Mutations in a nanobody designed against a Parcubacteria nucleotidyltransferase domain protein

The starting design was a 121-residue nanobody (VHH) modelled against a polymerase beta nucleotidyltransferase domain-containing protein from the Parcubacteria group. All structures and outcomes below came from computational prediction, and binding was never measured.

Target: MISVPLLSQEFAELASERGLVLGVLFGSQATGKTHAQSDIDIGFIAERRLGLREIAELQEELMTKTGYGNIELVDLKNAPPLLLKKVAEEGVLLYEQEVDLFNRFKVYSIKLYMEARPLYKLQGASIQSFIKRHA

Starting nanobody: QVQLVETGGGLVQPGGSLRLSCAASGFTISKNGMGWARQVPGKGLEWVSYISSRGKIRYQDSVKGRFTISRDNAKSTVYLQMNSLKPEDTAVYYCATFSFDFDTFSYEESWGQGTQVTVSS

The predicted pose of the binder on its target:
Amino acid sequence: MISVPLLSQEFAELASERGLVLGVLFGSQATGKTHAQSDIDIGFIAERRLGLREIAELQEELMTKTGYGNIELVDLKNAPPLLLKKVAEEGVLLYEQEVDLFNRFKVYSIKLYMEARPLYKLQGASIQSFIKRHA
Amino acid sequence: QVQLVETGGGLVQPGGSLRLSCAASGFTISKNGMGWARQVPGKGLEWVSYISSRGKIRYQDSVKGRFTISRDNAKSTVYLQMNSLKPEDTAVYYCATFSFDFDTFSYEESWGQGTQVTVSS
Repeated sequence: MISVPLLSQEFAELASERGLVLGVLFGSQATGKTHAQSDIDIGFIAERRLGLREIAELQEELMTKTGYGNIELVDLKNAPPLLLKKVAEEGVLLYEQEVDLFNRFKVYSIKLYMEARPLYKLQGASIQSFIKRHA
Repeated sequence: QVQLVETGGGLVQPGGSLRLSCAASGFTISKNGMGWARQVPGKGLEWVSYISSRGKIRYQDSVKGRFTISRDNAKSTVYLQMNSLKPEDTAVYYCATFSFDFDTFSYEESWGQGTQVTVSS
């Protein structure tokens, strides 16, 4: 069982040190549909582009500080639209550098999802469910 | 509009020192990442030093212990103190700023025009 307050506190400290501006818990830990081996998925945005080695270092540091061995960091700038939609729908805010950044991310994610489906029709119920959760 | 102007470059002998300044306008430097990069003759652009929006500092390994980045928020200026200069430090040095724009979902960066540093006997 993970502690969201602990994760948020340790993420915020790391963000201050490494220039992260948004952190969002998503996936099974955010929805509560977990088992003992569930990954801890965290989407992030940084103030500058980070390389893969730098992301791996952040991931290791966060695992050390929290004591959790199953944390996966995902760079939201590089995430596909469906993943951004999932983070926007299910995400639990861990850290934002300024008020409202997560809300702005959600607005962008909805816009991108709608634009990424230019010719495909969603079934009406699916579209309405998405809009209601993100409106 | 964001503007960055570098000063302080010049010719210096090996072992010497220079202090580069980057005067910033059009944004709040304490809320942005700031950094220095250099264009070495015959090589590509490389990072030298970075100070995050929260003040955390990183250096390229080749300059650690010799270069110091700092900022003065009251003067909207970022500095690079360069000590124990070597010929391989000869480059055009650029100041840059970084942030993420959540409305366009993209990185924003702005660069100065650069200042020449030449380390030669």

Residues were numbered sequentially along each chain, without an antibody numbering scheme. Nanobody CDR3 laid F100, F102 and F105 on a largely hydrophobic target surface around I45, while its D103 formed a salt bridge with target R104. The target loop from E47 to R49 was held between CDR2 and CDR3, with E47 hydrogen bonded to nanobody Y50, S53 and the backbone of S99.

Step 1. K56->R in CDR2 left predicted affinity about the same. Arginine kept lysine's packing against target E17 and added a hydrogen bond to S16 in the same helix. The extra bond brought no evident benefit, and lysine stayed.

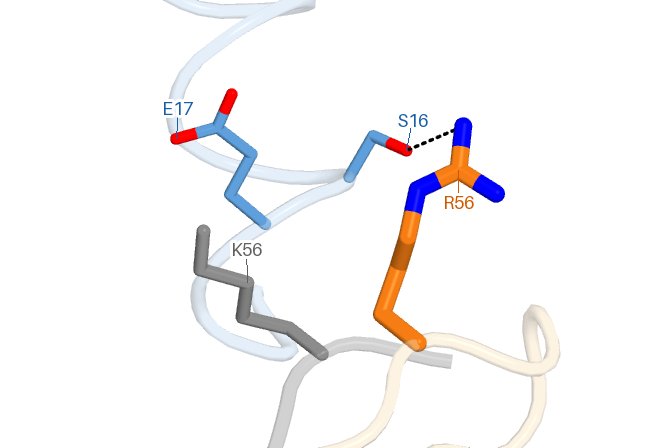
K56->R beside target S16 and E17, with the old side chain in gray, the new one in orange and target residues in blue. Throughout, dashed lines are the polar contacts of just the one model drawn; the text follows the consensus of the predictions, so the two can differ.

Step 2. G33->I in CDR1 decreased predicted affinity. Glycine had only grazed target E47, whereas isoleucine packed against it. However, the pose shifted, and hydrogen bonds from nanobody Y50 and the S53 backbone to E47 were lost, as was one from S53 to target Q97. The branched side chain was probably too bulky for the space.

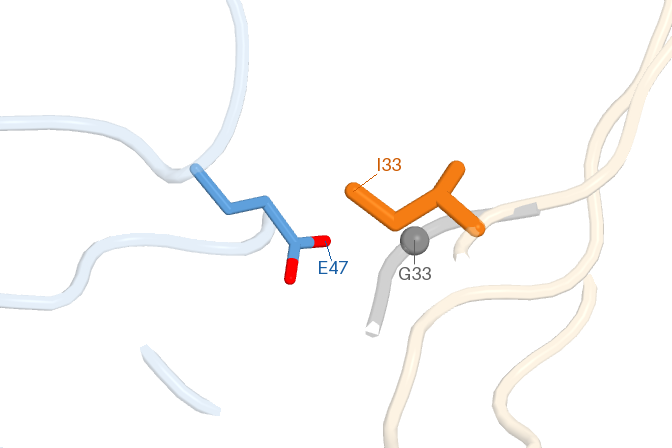
G33->I beside target E47.

Step 3. With F105->Q in CDR3, the nanobody was far less likely to bind, by the model. The phenylalanine had rested against target I45, L76, K77, L84, F105 and Y108, with a backbone hydrogen bond to K77. The mutant could not be placed with confidence, suggesting that a polar amide was a poor substitute for a broad aromatic ring in this pocket.

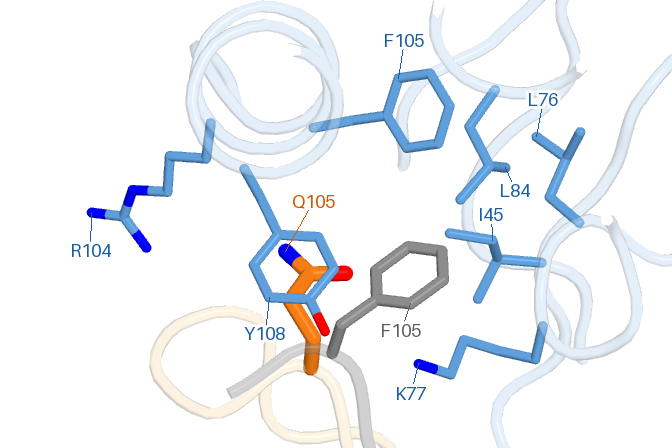
F105->Q with target I45, L76, K77, L84, R104, F105 and Y108.

Step 4. F98->A and Y107->W, both in CDR3, came out behind in the prediction. Alanine still touched target R48. Tryptophan kept tyrosine's contacts with target E47, R48, R49 and K77 and added hydrogen bonds to the backbone of A46 and E47. Nearby, the bond between the nanobody S99 and target E47 backbones disappeared, and nanobody F100 left K77. Neither mutation could be blamed individually.

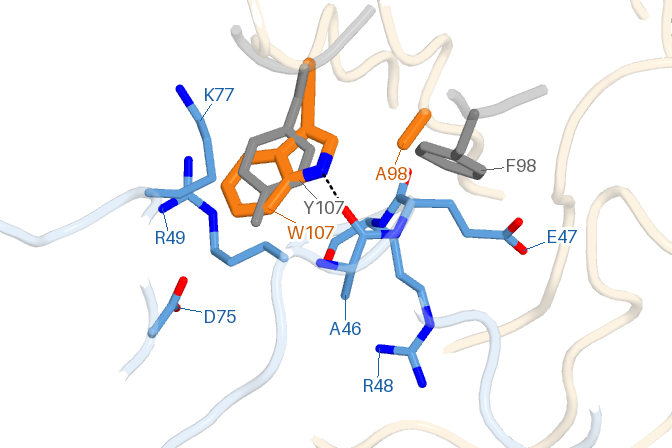
Y107->W and F98->A with target A46, E47, R48, R49, D75 and K77.

Step 5. Predicted affinity fell sharply with F105->L in CDR3. Leucine was hydrophobic, yet gave no reliable model of the complex. Taken with step 3, this suggested that the pocket between target I45, L84 and Y108 required the size or flat shape of the ring.

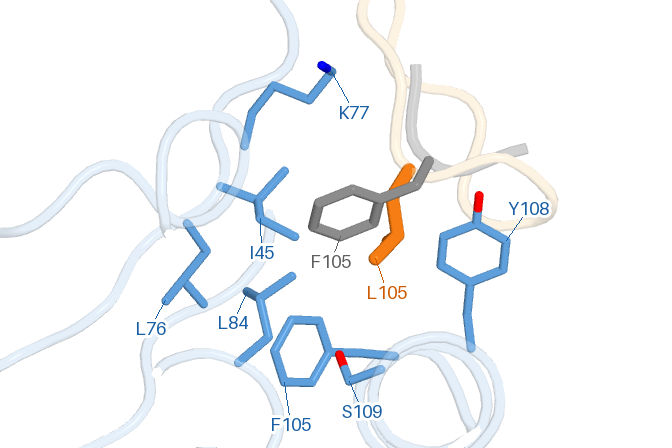
F105->L with target I45, L76, K77, L84, F105, Y108 and S109.

Step 6. S52->K in CDR2 with D103->N in CDR3 came out far behind in the prediction. Serine had lightly touched target S16, G19 and E47, and aspartate had paired with target R104. No dependable pose remained. Crowding by lysine, loss of the charge pair, or both could have been responsible.

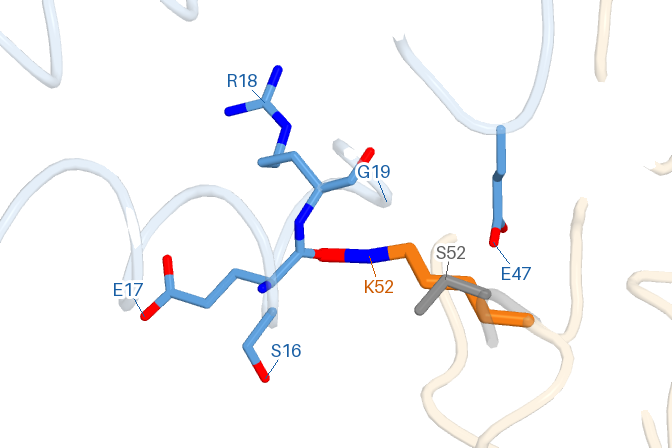
S52->K with target S16, E17, R18, G19 and E47.

Step 7. G33->A in CDR1 increased predicted affinity. Alanine turned glycine's marginal contact with target E47 into packing, without the shift caused by isoleucine. A single methyl group appeared to suit the available space. This variant became the parent sequence.

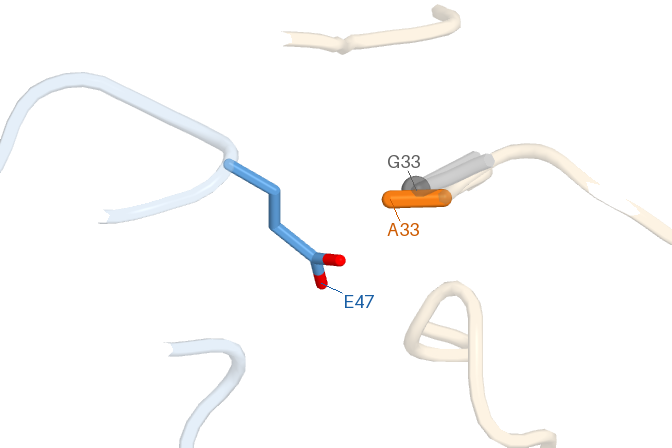
G33->A beside target E47.

Step 8. D103->K and F105->L in CDR3 made binding less likely, by the model. Lysine replaced the salt bridge to target R104 with a faint contact between like charges. Leucine kept the backbone bond to target K77 and packed on R104, F105 and Y108, but did not reach I45, L76 or L84. Both changes plausibly contributed. The contacts did not explain why leucine allowed a pose here but not in step 5.

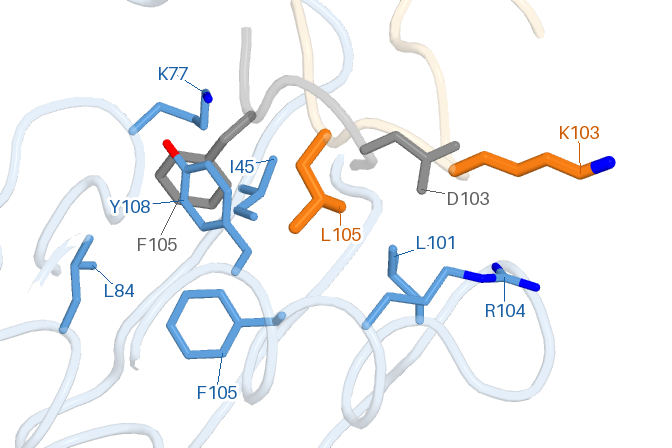
F105->L and D103->K with target I45, K77, L84, L101, R104, F105 and Y108.

Step 9. K56->R in CDR2 with S106->E in CDR3 came out level with the parent sequence in the prediction. Arginine added a salt bridge to target E17, and glutamate formed one with target K77, which serine had hardly reached. Losses elsewhere, including the nanobody S99 backbone bond to target E47 and F102 packing on target L22, may have offset these gains. Neither mutation was retained.

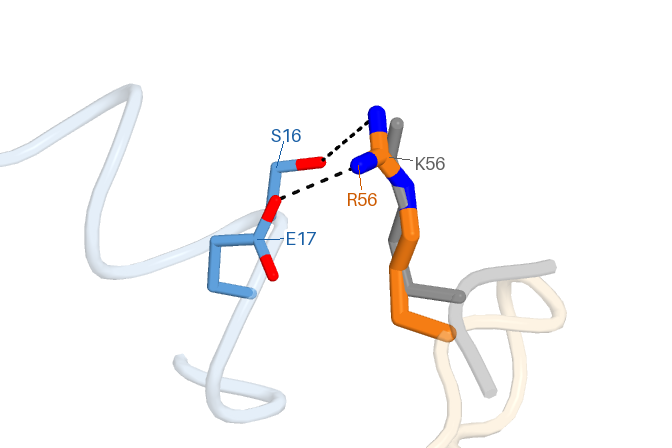
K56->R beside target S16 and E17.

Step 10. Predicted affinity decreased with F98->E in CDR3. Like phenylalanine, glutamate packed on target R48, and it also contacted R49 and hydrogen bonded to its backbone. It formed no salt bridge with either arginine, and nanobody F102 lost contact with target L22. An aromatic face may have suited R48 better than an unpaired charge did.

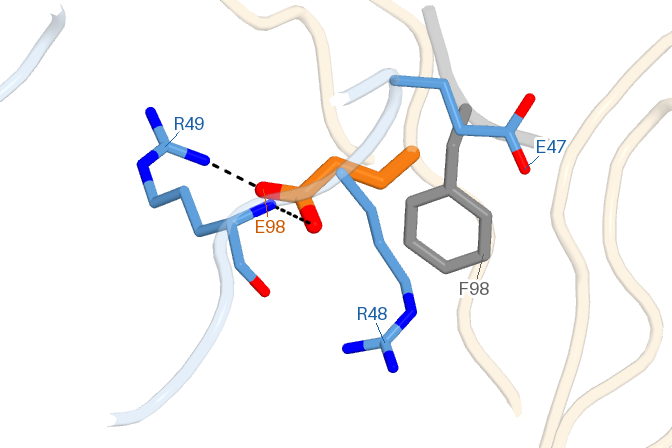
F98->E with target E47, R48 and R49.

Step 11. F100->N in CDR3 greatly decreased predicted affinity. The ring had covered target I45, on a strand, and K77, and without it the model found no convincing pose. A short polar side chain presumably could not shield this nonpolar surface.

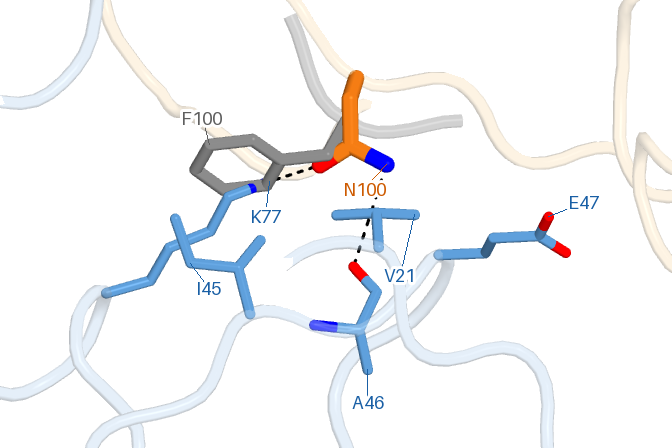
F100->N with target V21, I45, A46, E47 and K77.

Step 12. The pair S52->R in CDR2 and E109->Y in CDR3 was much less likely to bind, by the model. Where serine had made little contact, arginine packed on target S16, G19 and E47, bonded to the S16 backbone and formed a salt bridge with E47. Nanobody A33 packing and both S53 hydrogen bonds to E47 were lost, however. Tyrosine exchanged glutamate's salt bridge with target R49 for a bond to its backbone and packing on R48. Crowding at position 52 would also fit step 6, but neither step isolated it.

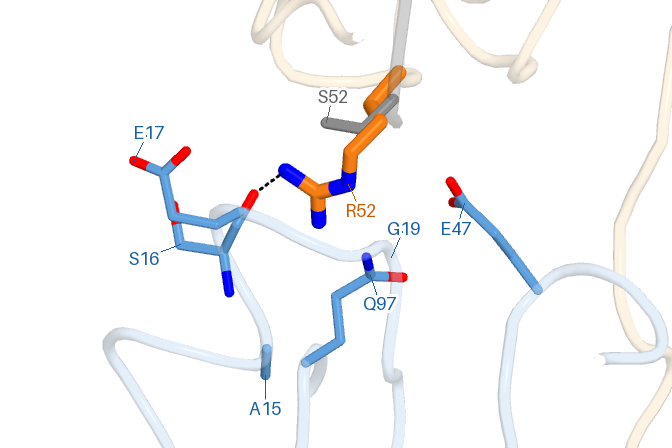
S52->R with target A15, S16, E17, G19, E47 and Q97.

Step 13. K56->R with I57->P, both in CDR2, came out ahead in the prediction. Arginine packed on target E17 as lysine had, and neither isoleucine nor proline made steady contact. The gains lay elsewhere: nanobody K31 formed a salt bridge with target E98, R54 packed on target S16, and R58 moved from packing on target R18 to packing on E54. Since K56->R had made little difference earlier, proline may have helped by restraining the backbone, although it was not tested alone. Both mutations entered the parent sequence.

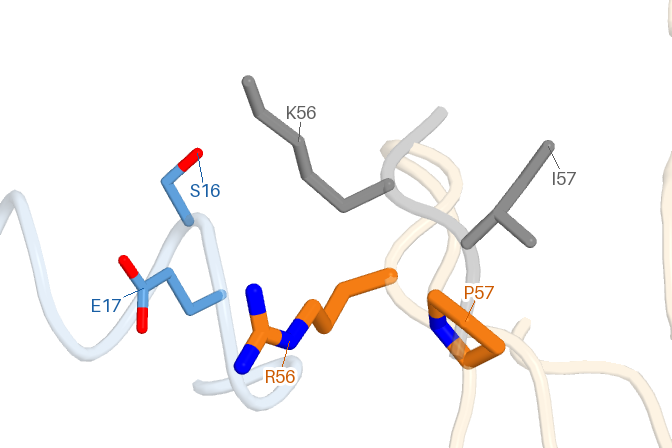
K56->R and I57->P with target S16 and E17.

Step 14. K31->S in CDR1 lowered predicted affinity. Serine scarcely reached target E98, so the salt bridge with that loop residue was lost. Lysine's length and positive charge both seemed useful here.

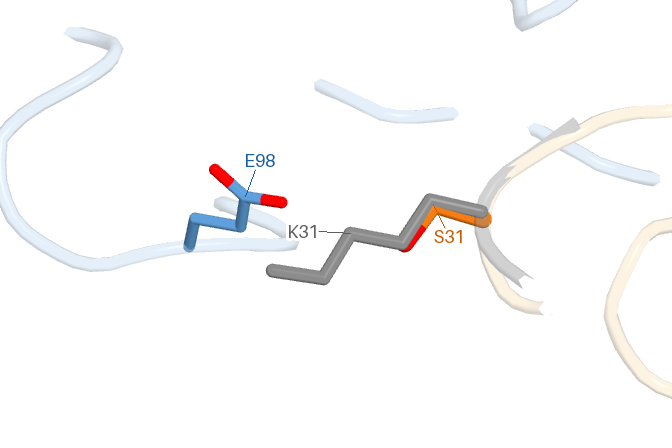
K31->S beside target E98.

Step 15. K31->S in CDR1 with E108->S in CDR3 finished behind the parent sequence in the prediction. The salt bridge to target E98 again disappeared, while nanobody position 108 had no lasting target contact before or after. Given step 14, the loss of lysine was probably sufficient explanation.

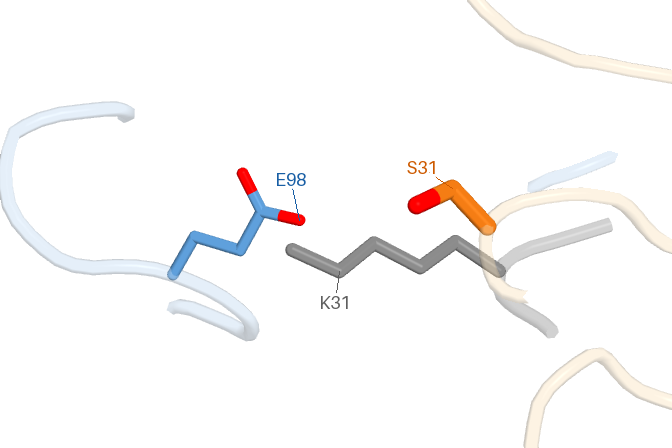
K31->S beside target E98.

Step 16. Predicted affinity was essentially unchanged by S106->E in CDR3. Glutamate again turned a slight contact with target K77 into a salt bridge, but the nanobody lost the K31 bridge to target E98, the S99 backbone bond to E47 and F102 packing on L22. The changes apparently balanced, and serine stayed.

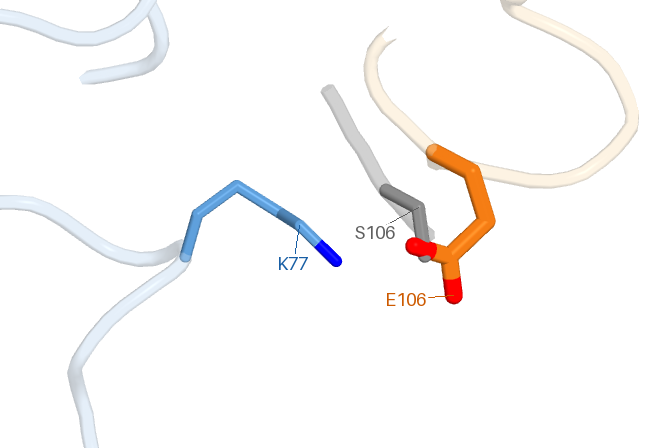
S106->E beside target K77.

The best design was that of step 13, carrying G33->A, K56->R and I57->P. Its interface was modelled with confidence, and it came out far ahead of the starting design in the prediction.

Final nanobody: QVQLVETGGGLVQPGGSLRLSCAASGFTISKNAMGWARQVPGKGLEWVSYISSRGRPRYQDSVKGRFTISRDNAKSTVYLQMNSLKPEDTAVYYCATFSFDFDTFSYEESWGQGTQVTVSS

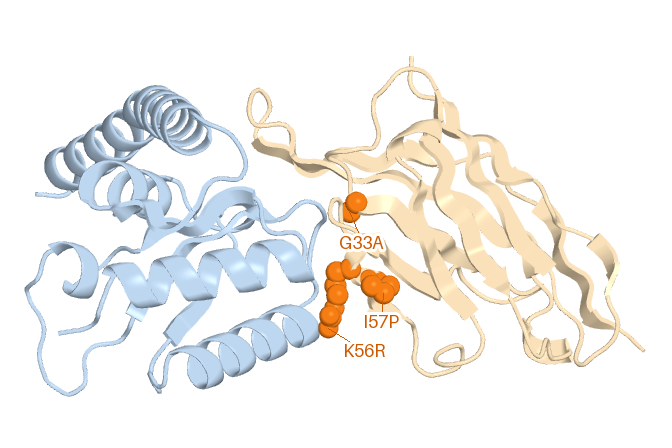
The final complex, with the target in pale blue, the nanobody in pale orange and side chains that differ from the start as orange spheres.

Overall, the predictions favored phenylalanine at nanobody positions 100 and 105, covering target I45, K77 and the pocket toward L84 and Y108. Nanobody F102 and Y107 extended this aromatic surface, though neither was tested alone, and phenylalanine was preferred to glutamate at position 98 against target R48. Around target E47, the model favored alanine at position 33, with the hydrogen bonds from S53 intact. Lysine at position 31 suited target E98, and the best design kept D103 opposite target R104 and proline at position 57. The predictions argued against smaller or polar replacements at 100 and 105, bulk at 33 and, less certainly, long basic side chains at 52. Additional polar contacts from positions 56 and 106 brought no predicted gain.